A binder at this site on a bacterial addiction module toxin of the RelE/StbE family faced a mixed chemical surface. Greasy side chains from helices and strands lay among charged ones, and the problem was to shield the former from water without stranding the latter.

Target sequence: MLEIELKKKFTKDLKKYILNQKIELEVFDLVVENLRNQIPLDKRFKDHALSGTYKGCRECHIKPDVLLVYRVKDNVLTLVRLGSHSELF

Starting nanobody, numbered sequentially along the chain: EVQLVESGGGLVKPGGSLRLSCAASGFAISLFNLAWFRQAPGKEREFVSAILASGRTEYADSVKGRFTISRDNAKNSLYLQMNSLRAEDTAVYYCAARFIYGGFVIAEYWGQGTLVTVSS

A model of the two together, with the target as the first chain:
């Protein structure tokens, strides 16, 4: 099981989504748990590598317009950002 | 604007009862762990009771069997039913709300407190 790290910006992103009731926490928890255990995500989450600004990171879709940007390196899962495509790119 | 506002405090004789309320505004409490703390004059704030987002409840030993915590997510409110009150229950009572993820506190809010005085 990977260790977990939250970037400060991710923490702010998550707080916004929780306060505005814009995230289904059960789905979010499922995705993060799979990532921590290095279990391949279900295809519906459209997990893929990123380039450019987020080189070295991956993204997946918690729901169609709620993206999780994350990175796995050195036994650490880092949650980098949470947001819509327009907010993050 | 996020706010927690306690109410229901007052003066009550030993053996009496009070019901405290905590109304949340600016956020929905459904995902939050909620708690009551209290602080007597000259003492540090101490834990009283919690009700987790899961519905699980916890109580300090000093209040078990006398106090009952509850939440009403539809009314966005937290409650503390206090029975069999004793002089040592005299304190300012605070409600708190926390959202924790991955062992990290993501959000935490506190009310201003409501005074409970148990005296003859």

Nothing here was measured; every structure and outcome was a prediction.

The first step combined R56→S in the binder's CDR2 loop with Y101→W in CDR3. R56 had no steady partner, while Y101 rested on target L14 and F28. The pair was predicted to boost binding and became the running best. S56 made no lasting contact, but W101 additionally reached target I4, L6, V32 and L79 and hydrogen-bonded to D29. The broad indole and its NH were the likely cause, although the edits were not separated.

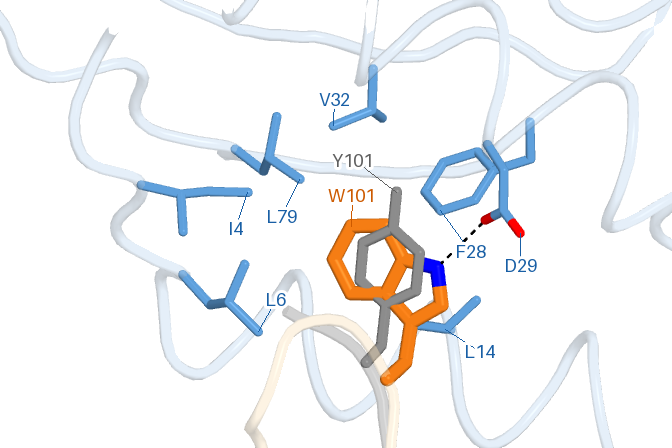
Y101→W is shown among target residues including L14, F28 and D29, with the old side chain gray, the new one orange and the target's residues blue. The close-ups each come from a single predicted structure, whose polar contacts are dashed; the text follows the consensus of the predictions, so the two can differ.

Next came L31→F in CDR1 with F99→R in CDR3. Both old residues touched target L25, and F99 also met I18. This step was expected to hurt badly and was dropped. No reliable bound arrangement emerged. Burying a charge against hydrocarbon may have been costly, as may the extra bulk at position 31.

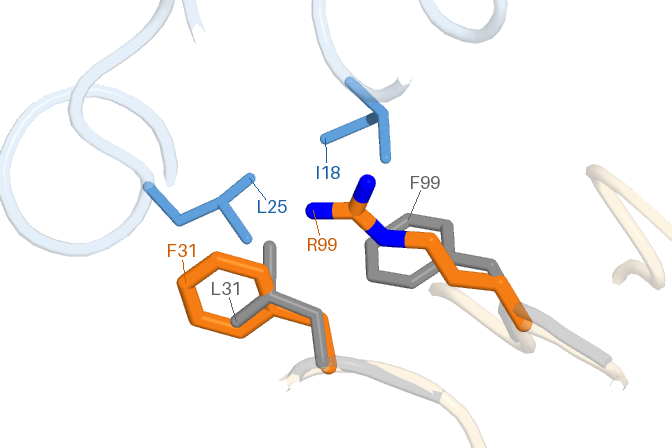
L31→F and F99→R are laid onto the earlier pose beside target I18 and L25.

W101→F replaced the indole that stretched from target I4 and L6 to F28 and D29. The edit was predicted to diminish binding sharply, so tryptophan stayed. Phenylalanine kept most of the nonpolar partners but lost target I4 and the hydrogen bond to D29, suggesting that an aromatic ring alone was insufficient.

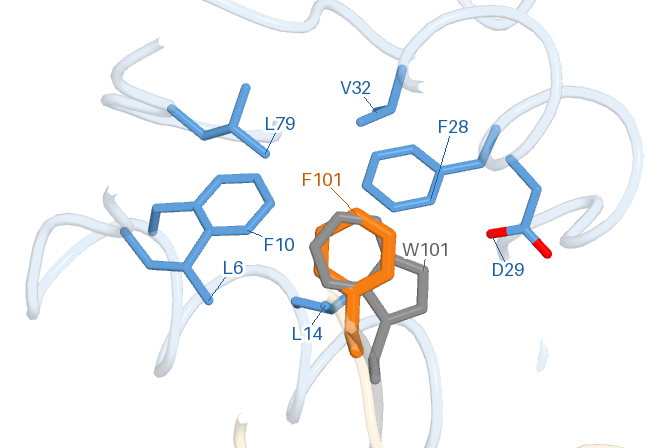
W101→F is shown with target L6, L14, F28, D29 and their neighbors.

G102→F put a ring on a CDR3 position that had made no steady contact. It was expected to help and joined the running best. F102 lay against target I4, D29, V32 and R36, while binder W101 exchanged target I4 and L6 for F10. The ring probably covered additional nonpolar surface, including the carbon stems of charged side chains.

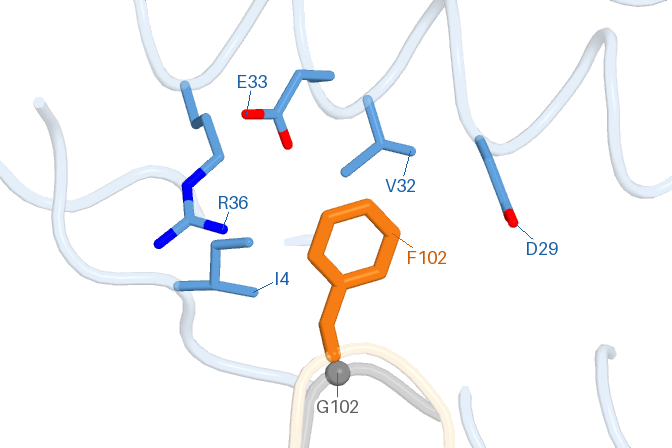
G102→F is shown with target I4, D29, V32, E33 and R36.

Farther along CDR3, I106→M changed a residue lying on target helix residues T11, L14 and K15. Methionine was predicted to diminish binding and was not kept. It touched the same residues, but the pose shifted: CDR1 gained target E26, while CDR3 lost contacts, including that of F102 with target D29. A flexible chain may have positioned the loop less firmly.

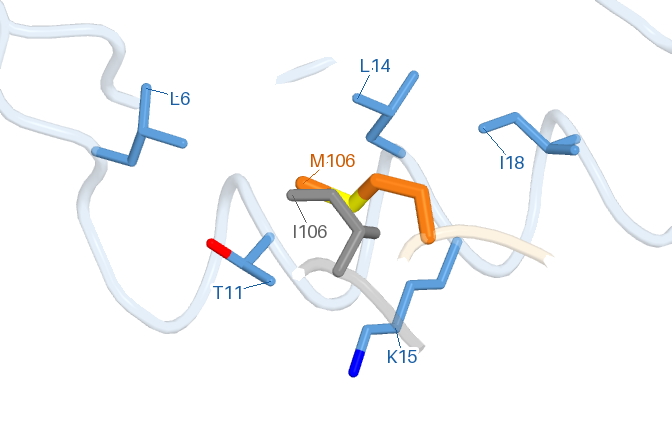
I106→M is shown with target L6, T11, L14, K15 and I18.

Y109→L removed a CDR3 ring that leaned on target L19. This edit was predicted to boost binding and was carried forward. Leucine only grazed L19, and binder I106 lost target T11, so the contacts did not explain the gain.

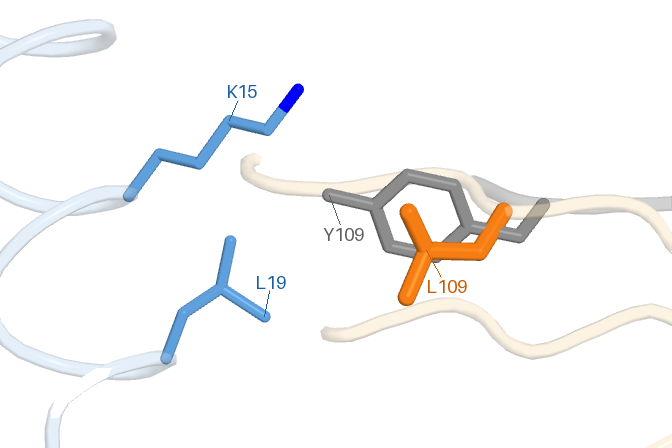
Y109→L is shown with target K15 and L19.

I106→V shortened the side chain that now touched target L14 and K15. Predicted binding was essentially unchanged, and the running best stood. Valine held both partners, perhaps because it shares isoleucine's branch at the β-carbon, next to the backbone.

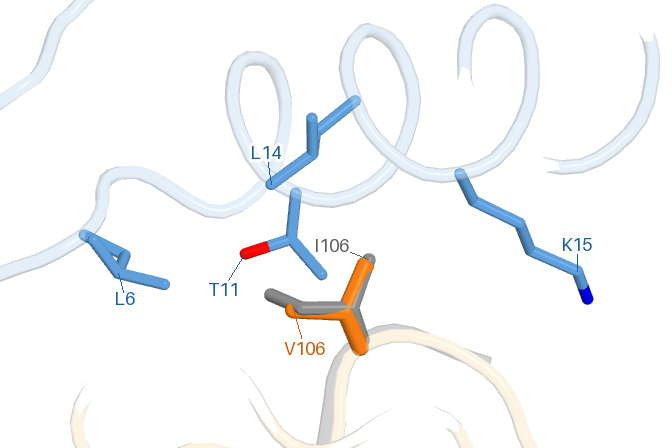
I106→V is shown with target L6, T11, L14 and K15.

I106→L moved the branch outward in the same residue, again starting from isoleucine on target L14 and K15. The change was expected to hurt greatly and was discarded. Leucine kept L14 but lost K15. Together with methionine and valine, this isomer suggested that β-branching mattered more here than size.

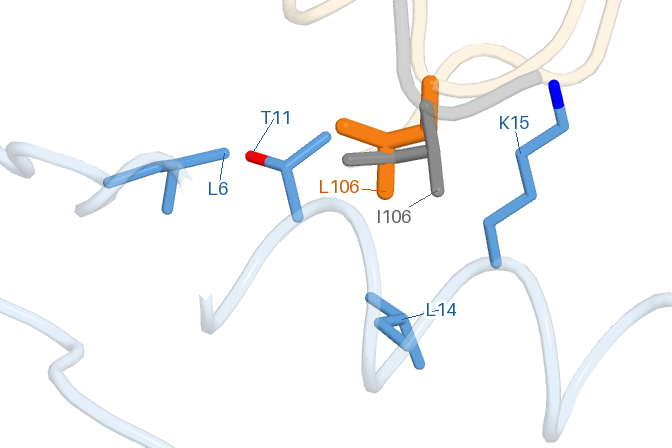
I106→L is shown with target L6, T11, L14 and K15.

F27→V and F99→M exchanged two rings for aliphatic chains. In CDR1, F27 had covered target L19, while F99 had bridged target I18 and L25. Together they were predicted to diminish binding substantially, and neither was retained. V27 still reached L19, but M99 lost L25, and binder F32 lost target I18. Thinner coverage of that patch was a plausible cause, though neither edit was tested alone.

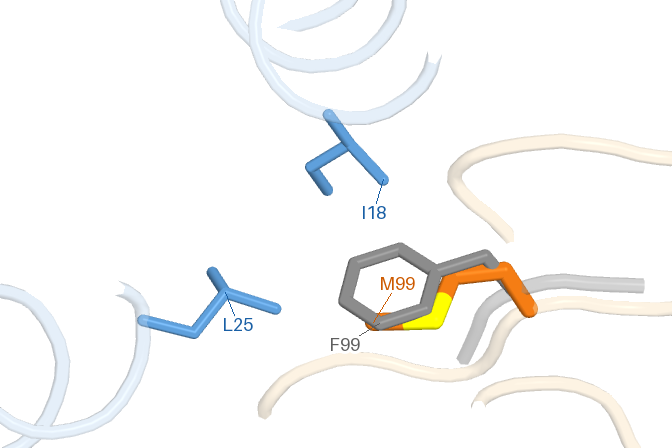
F99→M is shown with target I18 and L25.

Another step paired L31→V, at the contact with target L25, with F104→H, at a CDR3 contact with target strand residues I4 and L6. Expected binding stayed about level, leaving the running best in place. V31 retained L25 and H104 retained only L6, which binder W101 now touched too. These positions seemed to tolerate modest changes, at least in combination.

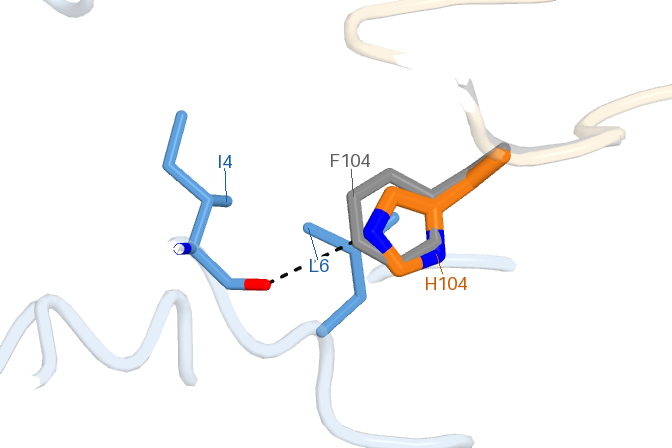
F104→H is shown with target I4 and L6.

W101→M replaced the ring that sat among target F10, L14, F28, V32 and L79 and hydrogen-bonded to D29. It was expected to hurt and was set aside. Methionine lay against target L25, F28 and D29 without that bond, and binder F102 lost target D29 and R36. The indole had probably helped position its neighbor.

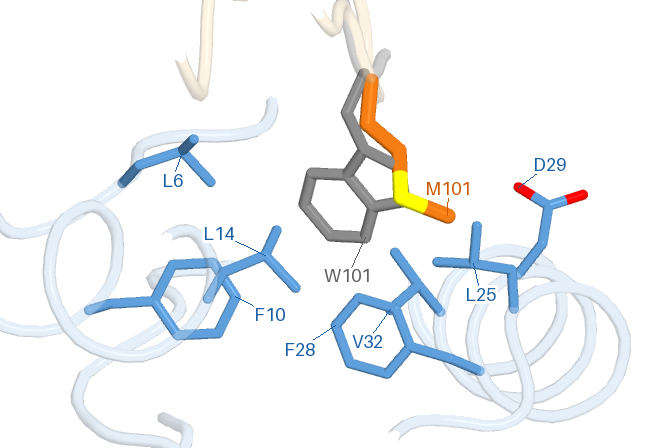
W101→M is shown with target L25, F28, D29 and their neighbors.

W101→V and F102→Q together altered that same indole and the adjacent ring on target I4, D29, V32 and R36. The combination was predicted to diminish binding severely and was rejected. The nanobody could not be placed with confidence, so no new contacts could be read. Losing both aromatic surfaces presumably left too little to anchor CDR3.

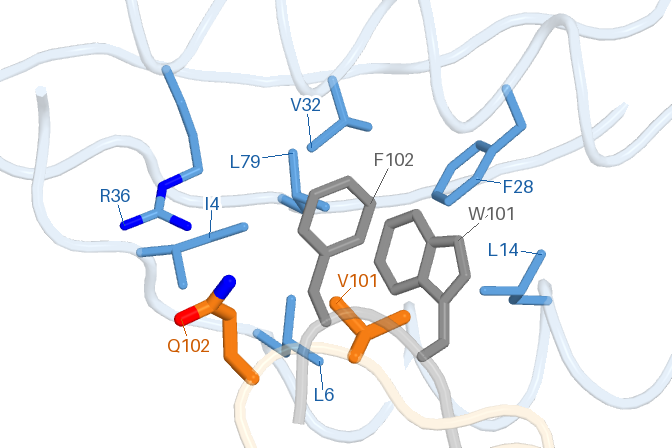
W101→V and F102→Q are shown with target residues including I4, F28, V32 and R36.

A28→E introduced a charge where CDR1 met target loop residue Q21. It made little difference to predicted binding, and alanine remained. Glutamate also touched Q21, and its charge could probably stay in water beside this polar partner.

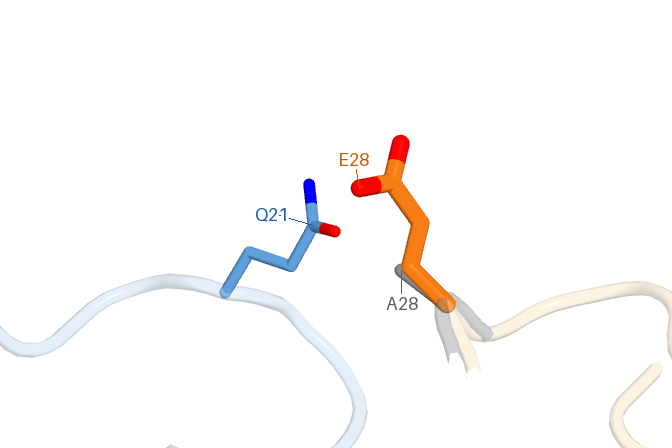
A28→E is shown with target Q21.

F99→H and F102→L changed, respectively, the ring on target I18 and L25 and the ring on target I4, D29, V32 and R36. This pair was expected to hurt, so both phenylalanines stayed. H99 held only I18, and L102 merely brushed I4 and V32. Histidine's polarity, leucine's shorter reach or both may have been responsible.

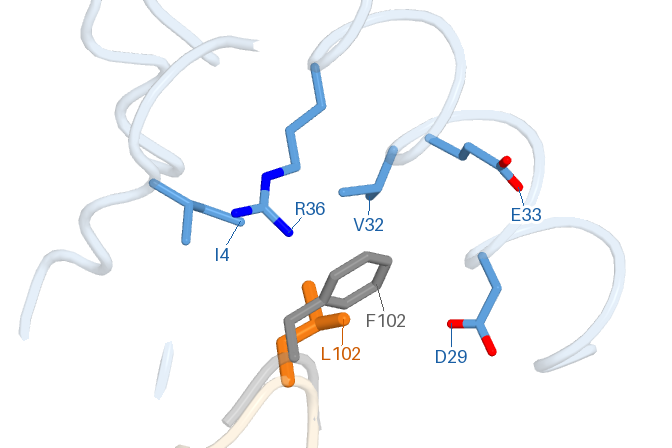
F102→L is shown with target I4, D29, V32, E33 and R36.

W101→S put a small hydroxyl side chain in place of the indole spanning target F10, L14, F28, V32 and L79. It was predicted to diminish binding greatly and was not adopted. Serine only skimmed target L14, F28 and D29, and binder F102 traded target D29 and R36 for E33. A hydroxyl apparently replaced neither the ring's surface nor its hydrogen bond.

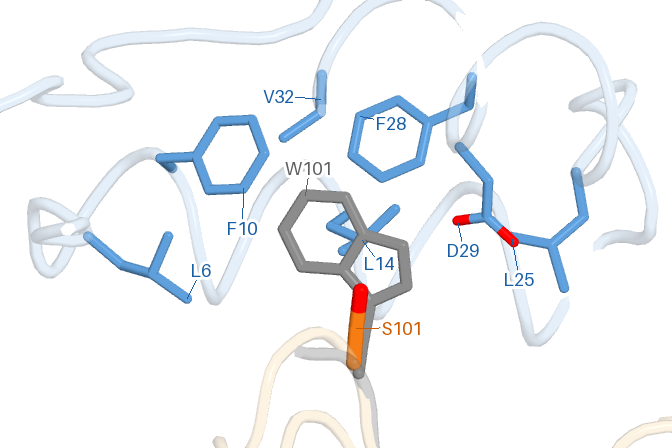
W101→S is shown with target L14, F28, D29 and their neighbors.

W101→V, this time alone, replaced the indole in that nonpolar cluster beside target D29. Valine was expected to hurt badly and was not kept. It scarcely reached target L14 and D29, and binder F102 again lost target D29 and R36. Hydrophobicity without reach seemed inadequate.

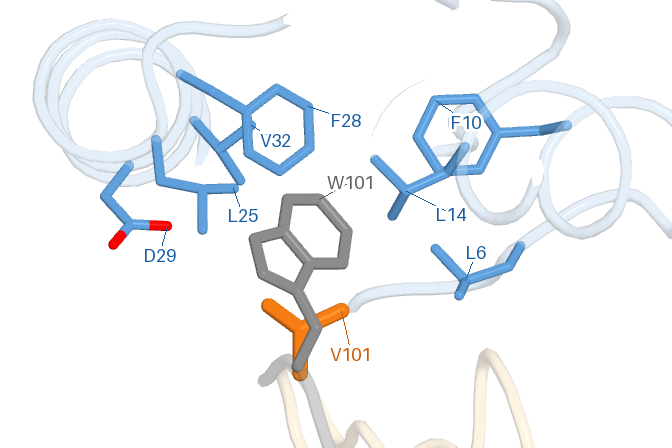
W101→V is shown with target L14, F28, D29 and their neighbors.

The best design overall carried R56→S, Y101→W, G102→F and Y109→L. Its interface was modelled with confidence, and it was predicted to bind far better than the start.

Final sequence: EVQLVESGGGLVKPGGSLRLSCAASGFAISLFNLAWFRQAPGKEREFVSAILASGSTEYADSVKGRFTISRDNAKNSLYLQMNSLRAEDTAVYYCAARFIWFGFVIAELWGQGTLVTVSS

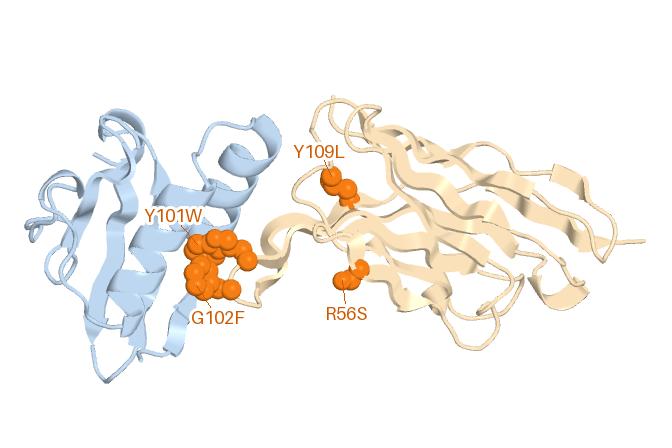
The whole final complex is shown with the target pale blue, the binder pale orange and side chains that differ from the start as orange spheres.

The predictions favored an interface carried by the binder's CDR3. Position 101 called for tryptophan, covering the nonpolar cluster around target L14 and F28 while hydrogen-bonding to D29, and position 102 for phenylalanine reaching toward target V32 and R36. Position 106 suited a β-branched residue, isoleucine or valine, and leucine was preferred to tyrosine at 109 for no evident structural reason. Phenylalanine at 99, over target I18 and L25, appeared worth keeping, although it was only ever edited alongside another residue. Binder positions 28, 31 and 104 accepted the changes tried. The predictions argued against smaller residues at 101, leucine or methionine at 106, and combinations that removed the phenyl rings at 99 or 102.